Scientist: The target is the CRISPR-associated protein Cas4 from Gammaproteobacteria.

Target sequence: MAITTTSSEALVTLLQRAEALGAHGLSFQHIALCPTRAWLHFHRLDCAHLNRHMQLGLLLHERSADSLIYGLYGLAPDRVDWHQREVSEIKKSRSHEAALVNQLLFYVAALTVATGQTWRGILRYTTSRRTKSFALDETAIQQLQQSLTALDGVVQLSSPPLRERKSVCRGCSYALLCWGESTDDEDD

Starting binder: SKNFSEEEIEEKIKEFAEELLEQVKNFKIPEAQKSFLEMQANRMLKGVNALPIFKALIPILKQQIEAYGDSQKDILDKMEEFLDELNQ

Predicted starting complex, target first:
């Protein structure tokens, strides 16, 4: 789907909001899963002064063009195809697909604005070998805008949102902090 | 290999960011893309390293600027040379 002038303005505004918040690609995944998780993860990573030395180290270790997008909102997609204008994430199972799609759509938005060209998101399933394609349509843009609004409300809190038990807690890295539980095998 | 200290690299990044902010207004590219480049230049002035994304964008920007018959490639050539020097 071709990007319009109105869509371009919405995407720039979205990226400006993300920059002002210090949000990055994983923030969009986490806010779709749990606001407590998003708060905990965001505040561990909001250290711009500490990131300066890490980013200089990346510059000194330049590799392929795929590795050169680290400086763009913390983007770490599994694949970037500049010729086909496709950005891909690899997933083993269908659990929590919507959260990963939220992150993927943010990558598509950033690359679309950065290049002035239309991009697609590709979700690749390793076990089934299926792929799904996602375009940045008006619904996708609204979803990203809503995610940013939700994230803004969460990260402004001086303490994490009151925890709520959810299915995602079974495999969550923060289960010990939230519930005093050690993480078990996700499949038990 | 170039022998740059961390402070020298940071200063060079900020110098290119300042030059990019001056020149981007004259690039013949979509306004949304200009806004994106300005955001990245401002991030570099705050100490965030955005040079890797510019390296990926340089071929695209050169094609866009060439399509309008303009020689505003000097800043892109300088940035490309800078990245090559740092990666030796």
């Amino acid at each position: 789907m071709a990007i319009t002038t109105t869509s371009s303005e919405a995407l720039v505004t979205l990226l400006q909001r993300a920059e002002a918040l210090g949000a990055h690609g994983l923030s969009f995944q986490h806010i779709a899963l749990c606001p407590t998780r998003a708060w905990l993860h965001f505040h561990r990573l909001d250290c711009a002064h500490l990131n300066r030395h890490m980013q200089l180290g990346l510059l000194l270790h330049e590799r392929s063009a795929d590795s050169l997008i680290y400086g763009l909102y913390g983007l770490a997609p599994d694949r970037v195809d500049w010729h086909q204008r496709e950005v891909s994430e690899i997933k083993k199972s269908r659990s929590h697909e919507a959260a990963l799609v939220n992150q993927l759509l943010f990558y598509v938005a950033a690359l679309t604005v950065a290049t002035g060209q239309t991009w697609r998101g590709i979700l690749r399933y390793t076990t089934s070998r299926r792929t799904k394609s996602f375009a940045l349509d008006e619904t996708a843009i609204q979803q990203l805008q809503q995610s940013l609004t939700a994230l803004d409300g969460v990260v402004q809190l001086s303490s994490p949102p009151l925890r709520e038990r959810k299915s995602v807690c079974r495999g969550c890295s923060y289960a010990l902090l939230c519930w005093g539980e050690s993480t078990d095998d996700e499949d038990d | 290999s170039k022998n740059f200290s961390e402070e020298e690299i940071e200063e060079k990044i900020k110098e290119f960011a300042e030059e990019l902010l001056e020149q981007v207004k004259n690039f013949k590219i979509p306004e949304a893309q200009k806004s994106f480049l300005e955001m990245q230049a401002n991030r570099m002035l705050k100490g965030v390293n955005a040079l890797p994304i510019f390296k990926a964008l340089i071929p695209i920007l050169k094609q866009q600027i060439e399509a309008y018959g303009d020689s505003q490639k000097d800043i892109l050539d300088k940035m490309e040379e800078f990245l090559d020097e740092l990666n030796q």

Colleague: Every structure and outcome here is a computed prediction, not a measurement.

Scientist: What does Ser35Thr/Asp74Ser do to the binder?

Colleague: It gives a better predicted binder and becomes the reference. Position 35, in the binder's second helix, rests against target Val12 before and after, and threonine's extra methyl may suit that nonpolar neighbour. Binder Phe36 also gains contact with target Leu15. Position 74, in the fourth helix, has no lasting contact either way. Because the replacements come together, neither can take the credit.

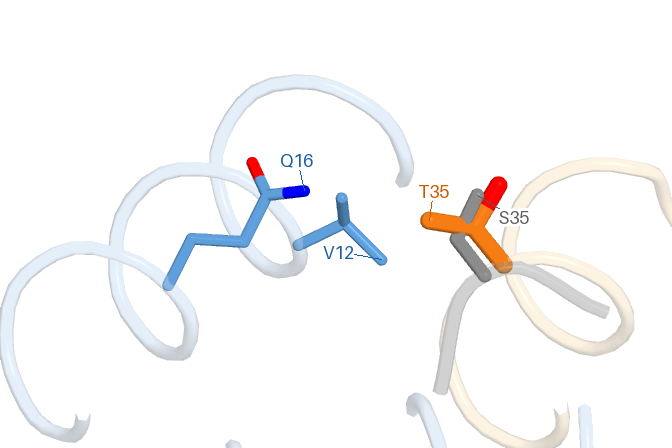
Ser35Thr near target Val12 and Gln16, with the old side chain gray, the new one orange and target residues blue. Here and below, any dashes link polar atoms that lie close in one sampled model; the discussion ignores those that don't recur across predictions.

Scientist: And Gln33Ile, also in the second helix?

Colleague: Predicted affinity is far lower. Gln33 hydrogen-bonds to the backbone of target Ala114 and Thr115 and packs against Ala114. Isoleucine's side chain cannot make those bonds, which may be why no reliable binding arrangement emerges.

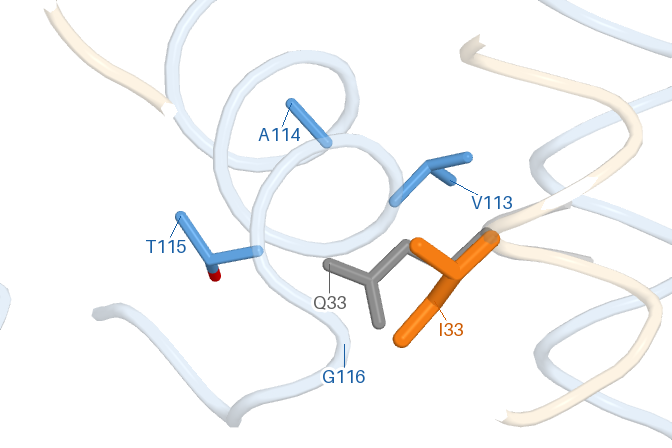
Gln33Ile laid onto the earlier pose, with target Val113, Ala114, Thr115 and Gly116.

Scientist: What about Gln33Tyr/Phe36Leu?

Colleague: The pair is predicted to be severely damaging. It removes the glutamine's backbone bonds and shrinks Phe36, whose ring lies against target Leu15, Leu72, Val113 and Ala114. The binder's placement becomes uncertain. Losing the glutamine could be enough, but this round cannot separate the two effects.

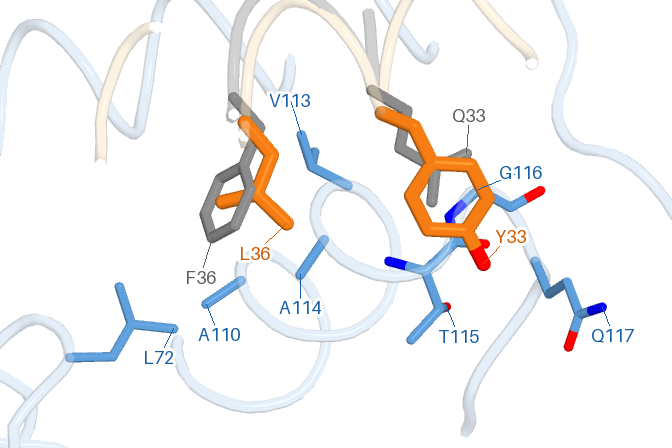
Gln33Tyr/Phe36Leu laid onto the earlier pose, with target residues including Leu72, Val113, Ala114 and Thr115.

Scientist: How does Met39Arg fare?

Colleague: That variant is predicted to bind much more weakly. Met39, further along the second helix, packs against target Leu15 and Gln16. Arginine is also long and flexible, but its charged tip is costly to bury. That plausibly explains why the model finds no convincing way to dock it.

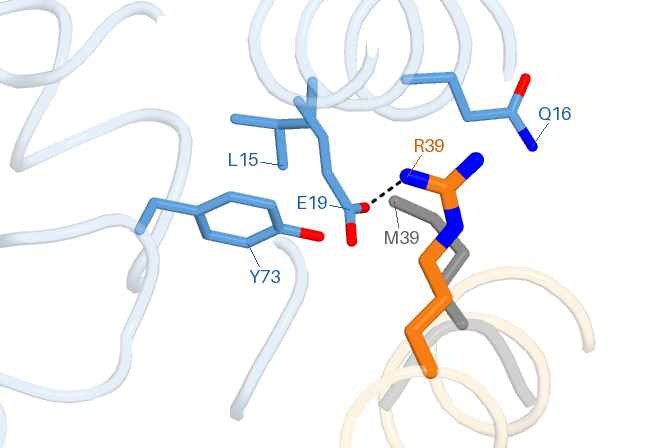
Met39Arg with target Leu15, Gln16, Glu19 and Tyr73.

Scientist: What happens with Gln63Ala, in the binder's third helix?

Colleague: Predicted affinity increases, and this is the new reference, carrying Thr35 and Ser74 along. Neither glutamine nor alanine touches the target consistently here, so the contacts don't explain the gain. Alanine favors helices and might steady this one, though that is only a guess.

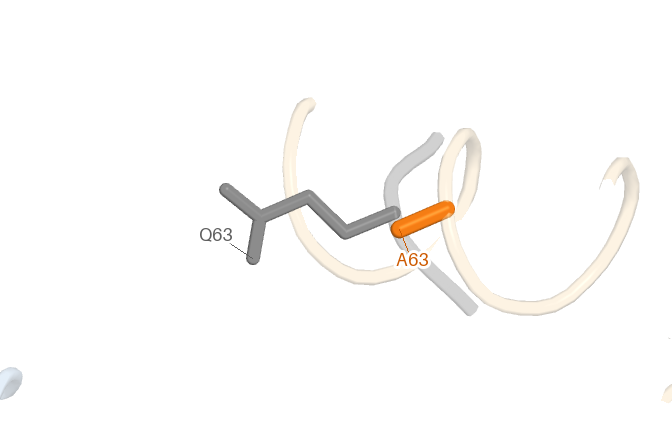
Gln63Ala, with no target residue close enough to be drawn.

Scientist: And Glu6Pro, in the first helix?

Colleague: It is predicted to be tolerated, with no clear gain, so the reference keeps Glu6. The glutamate has no persistent partner, while proline reaches target Leu56. Proline is often acceptable at the start of a helix, where its missing backbone hydrogen matters little, but the added contact seems to contribute little.

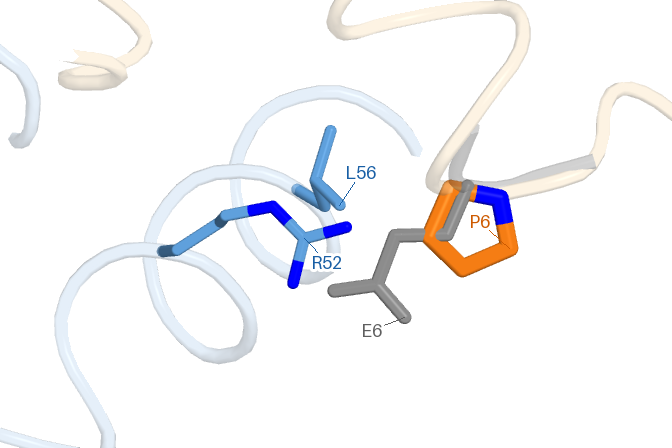
Glu6Pro with target Arg52 and Leu56, the old binder laid onto the new pose.

Scientist: What does Arg43Lys do?

Colleague: Predicted affinity is essentially unchanged, and Arg43 stays. From the second helix, the arginine lies against target Glu19 and hydrogen-bonds to the backbone of target Gly71. Lysine keeps the Glu19 contact but loses that bond, while the pose shifts and binder Ile60 meets target Trp82. A long, positive side chain beside the acidic glutamate appears sufficient.

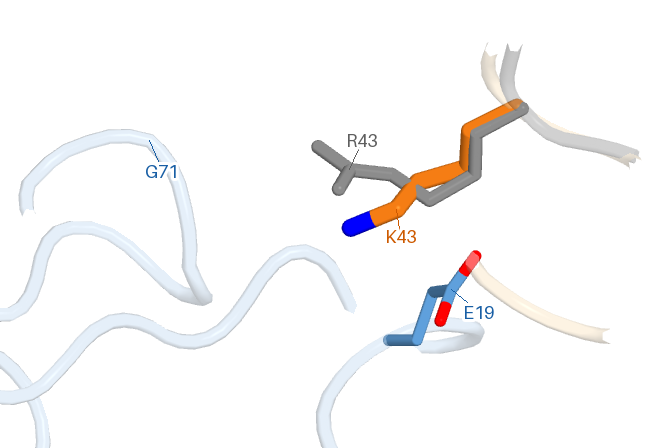
Arg43Lys with target Glu19 and Gly71, the old binder laid onto the new pose.

Scientist: How about Ala32Gly/Gln33Leu?

Colleague: It is a much poorer predicted binder, with no dependable pose. Binder Ala32 sits against target Ser8 and Val12, and glycine both removes its methyl and tends to loosen a helix. Leucine cannot reproduce Gln33's bonds to target Ala114 and Thr115. Either could hurt, although the result resembles the earlier losses of this glutamine.

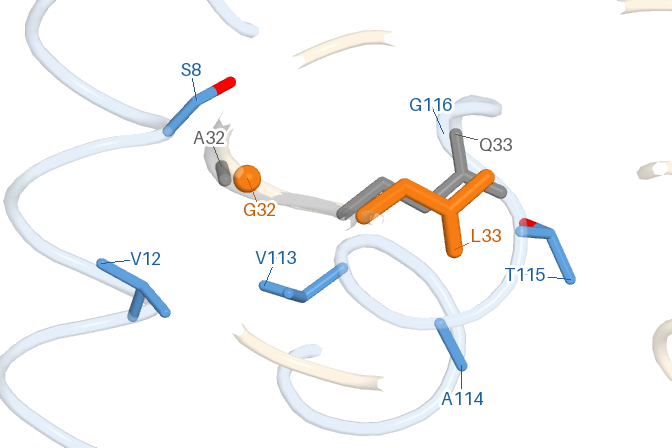
Ala32Gly/Gln33Leu laid onto the earlier pose, with target Ser8, Val12 and Val113 through Gly116.

Scientist: What comes of Gly47Leu?

Colleague: Predicted affinity decreases sharply, and the complex no longer takes a trustworthy shape. Gly47 lies in the loop between the binder's second and third helices and has no regular contact with the target, so lost contacts are not the explanation. The loop may need backbone angles that glycine adopts easily, or there may be no room for leucine.

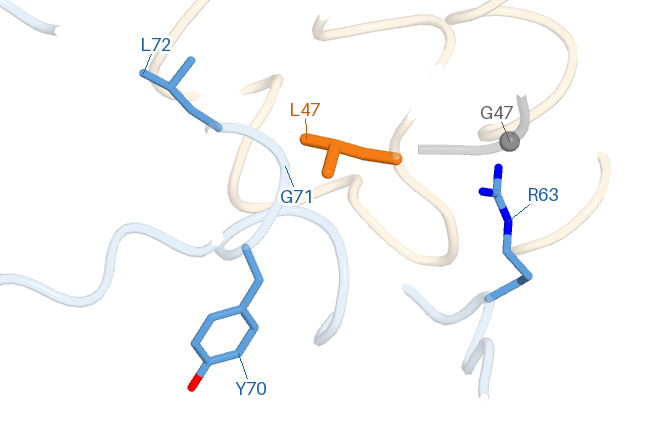
Gly47Leu laid onto the earlier pose, with target Arg63, Tyr70, Gly71 and Leu72.

Scientist: And Gln33His?

Colleague: It is predicted to bind far more weakly, and its position on the target is unresolved. Histidine can form hydrogen bonds, but its rigid ring probably cannot reach the backbone of target Ala114 and Thr115 as glutamine does. Taken with isoleucine, tyrosine and leucine, this suggests the site needs the reach and geometry of a slender amide, beyond simple polarity.

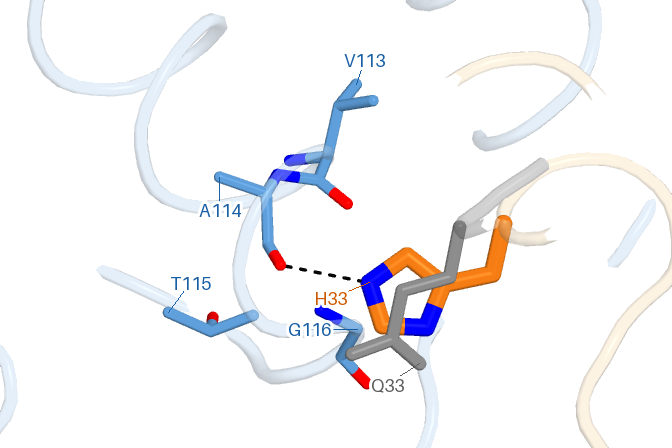
Gln33His with target Val113, Ala114, Thr115 and Gly116.

Scientist: What is the effect of Arg43Asn?

Colleague: Predicted affinity is lower. Asparagine hydrogen-bonds to target Glu19 but gives up arginine's packing there and its bond to target Gly71. Binder Ile60 again picks up target Trp82. Since lysine also loses the Gly71 bond without a penalty, the likelier cause is the missing length, positive charge or both.

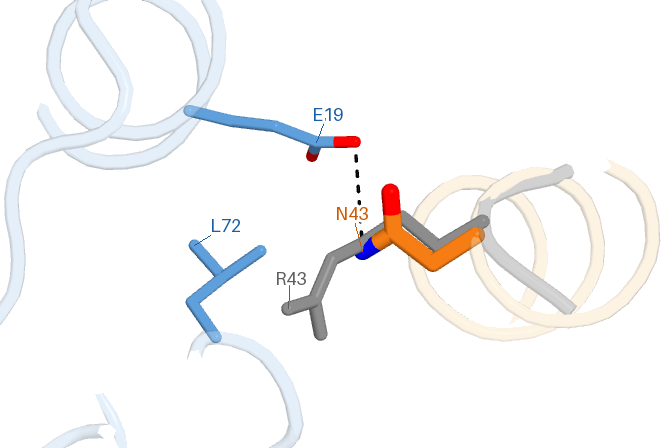
Arg43Asn with target Glu19 and Leu72, the old binder laid onto the new pose.

Scientist: What about Tyr68Phe, in the third helix?

Colleague: It is predicted to bind much more tightly and becomes the reference, adding Phe68 to Thr35, Ala63 and Ser74. The tyrosine has no stable contact, whereas phenylalanine settles against target Gly116. Glycine leaves its backbone exposed, and removing the hydroxyl may let the ring approach it more easily.

The pose also moves. Binder Gln33 trades its bond and packing with target Ala114 for a bond to the Val113 backbone and contact with Gly116. Binder Gln40 gains a hydrogen bond to target Tyr73, while binder Ala32 leaves target Ser8. The benefit may come from this whole rearrangement.

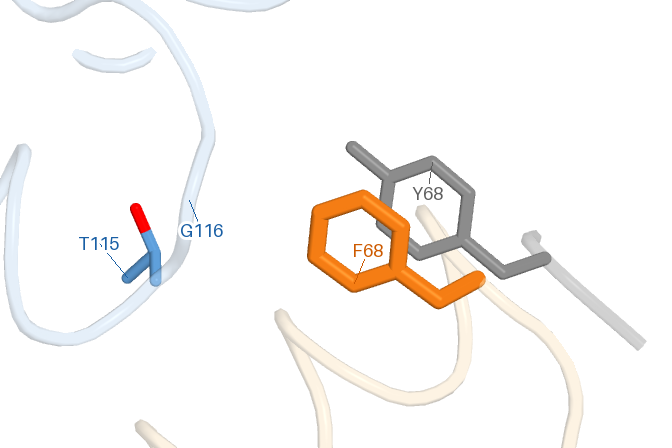
Tyr68Phe with target Thr115 and Gly116, the old binder laid onto the new pose.

Scientist: How does Ala56Ser/Phe68Trp compare?

Colleague: Predicted affinity stays about level, so neither replacement is kept. In the third helix, Ser56 retains alanine's contact with target Ile69, adds Gly71 and makes a backbone-to-backbone hydrogen bond with target Leu68. The binder's Trp68 covers target Thr115 as well as Gly116. Extra contacts bring no evident net benefit, though opposing effects could be cancelling.

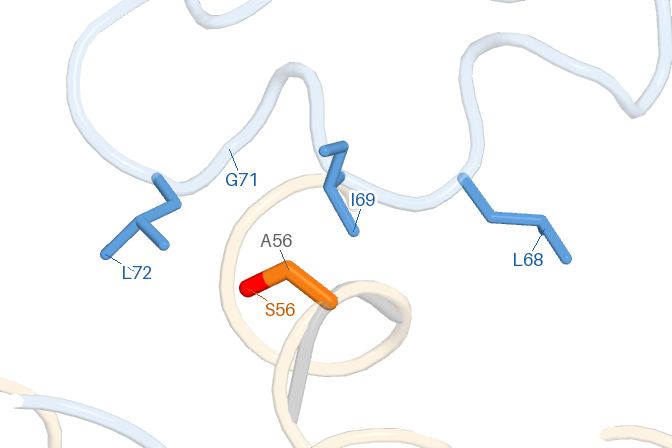
Ala56Ser with target Leu68, Ile69, Gly71 and Leu72, the old binder laid onto the new pose.

Scientist: And Ile60Trp?

Colleague: It is predicted to be highly damaging. Ile60, also in the third helix, packs against target Ala114. Tryptophan is still hydrophobic but much bulkier, and with it no credible complex forms in the model. Crowding between the helix and the target is a likely reason.

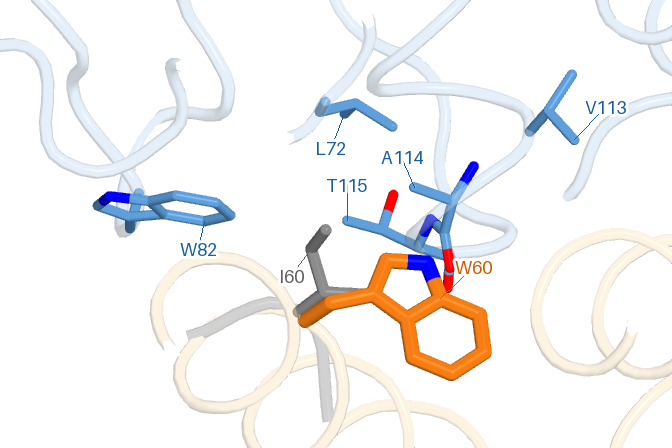
Ile60Trp laid onto the earlier pose, with target Leu72, Trp82, Val113, Ala114 and Thr115.

Scientist: What does Phe36Val do?

Colleague: It is predicted to be tolerated, without an advantage, so Phe36 remains. Valine keeps contact with target Val113 and Ala114 but no longer reaches Leu15 or Leu72. Binder Ile60 now touches target Leu72, and binder Gln40 packs against target Tyr73, perhaps compensating. The ring seems dispensable in this setting, which hints that the glutamine was the larger loss in Gln33Tyr/Phe36Leu.

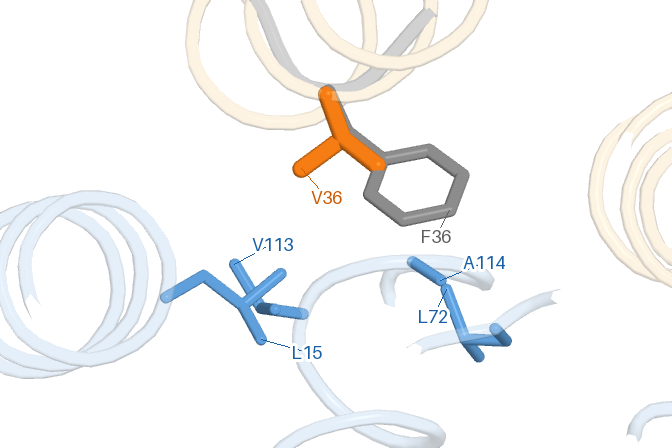
Phe36Val with target Leu15, Leu72, Val113 and Ala114.

Scientist: Which design is best overall?

Colleague: The one carrying Ser35Thr/Gln63Ala/Tyr68Phe/Asp74Ser. It is a far better predicted binder than the starting design, and its interface is modelled with confidence.

Final binder: SKNFSEEEIEEKIKEFAEELLEQVKNFKIPEAQKTFLEMQANRMLKGVNALPIFKALIPILKAQIEAFGDSQKSILDKMEEFLDELNQ

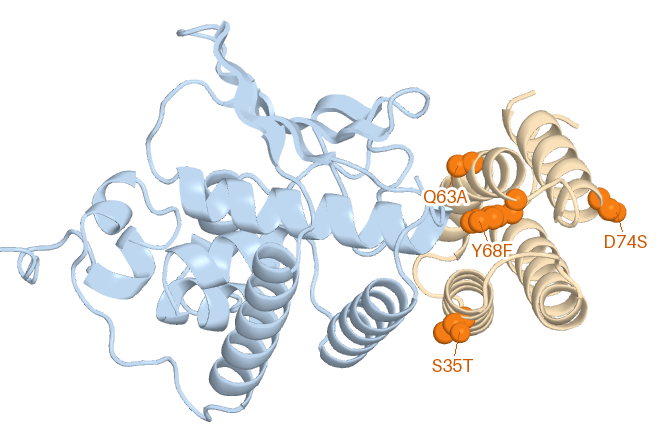
The whole final complex, with the target pale blue, the binder pale orange and side chains that differ from the start as orange spheres.

Scientist: So what does this target want from a binder?

Colleague: The predictions favor an interface built on the binder's second and third helices. In the second, they favor glutamine at 33 for bonding to the target backbone around Val113 to Thr115, a hydrophobic residue at 36, and methionine at 39 against target Leu15 and Gln16. Position 43 does best with a long, positive side chain beside target Glu19.

In the third helix, they favor a moderately sized hydrophobic residue at 60, against target Ala114, and an aromatic ring without tyrosine's hydroxyl at 68, over target Gly116. Alanine suits 63, which in the final pose touches target Trp82 and Thr115 and bonds through its backbone to Gln117. Binder Gln40 and Gln64 add hydrogen bonds to target Tyr73 and the Ala114 backbone, though no round tests them.

The predictions argue against replacing binder Gln33, putting a charge like arginine's at 39, using a short neutral residue at 43, or adding bulk at Gly47 or Ile60.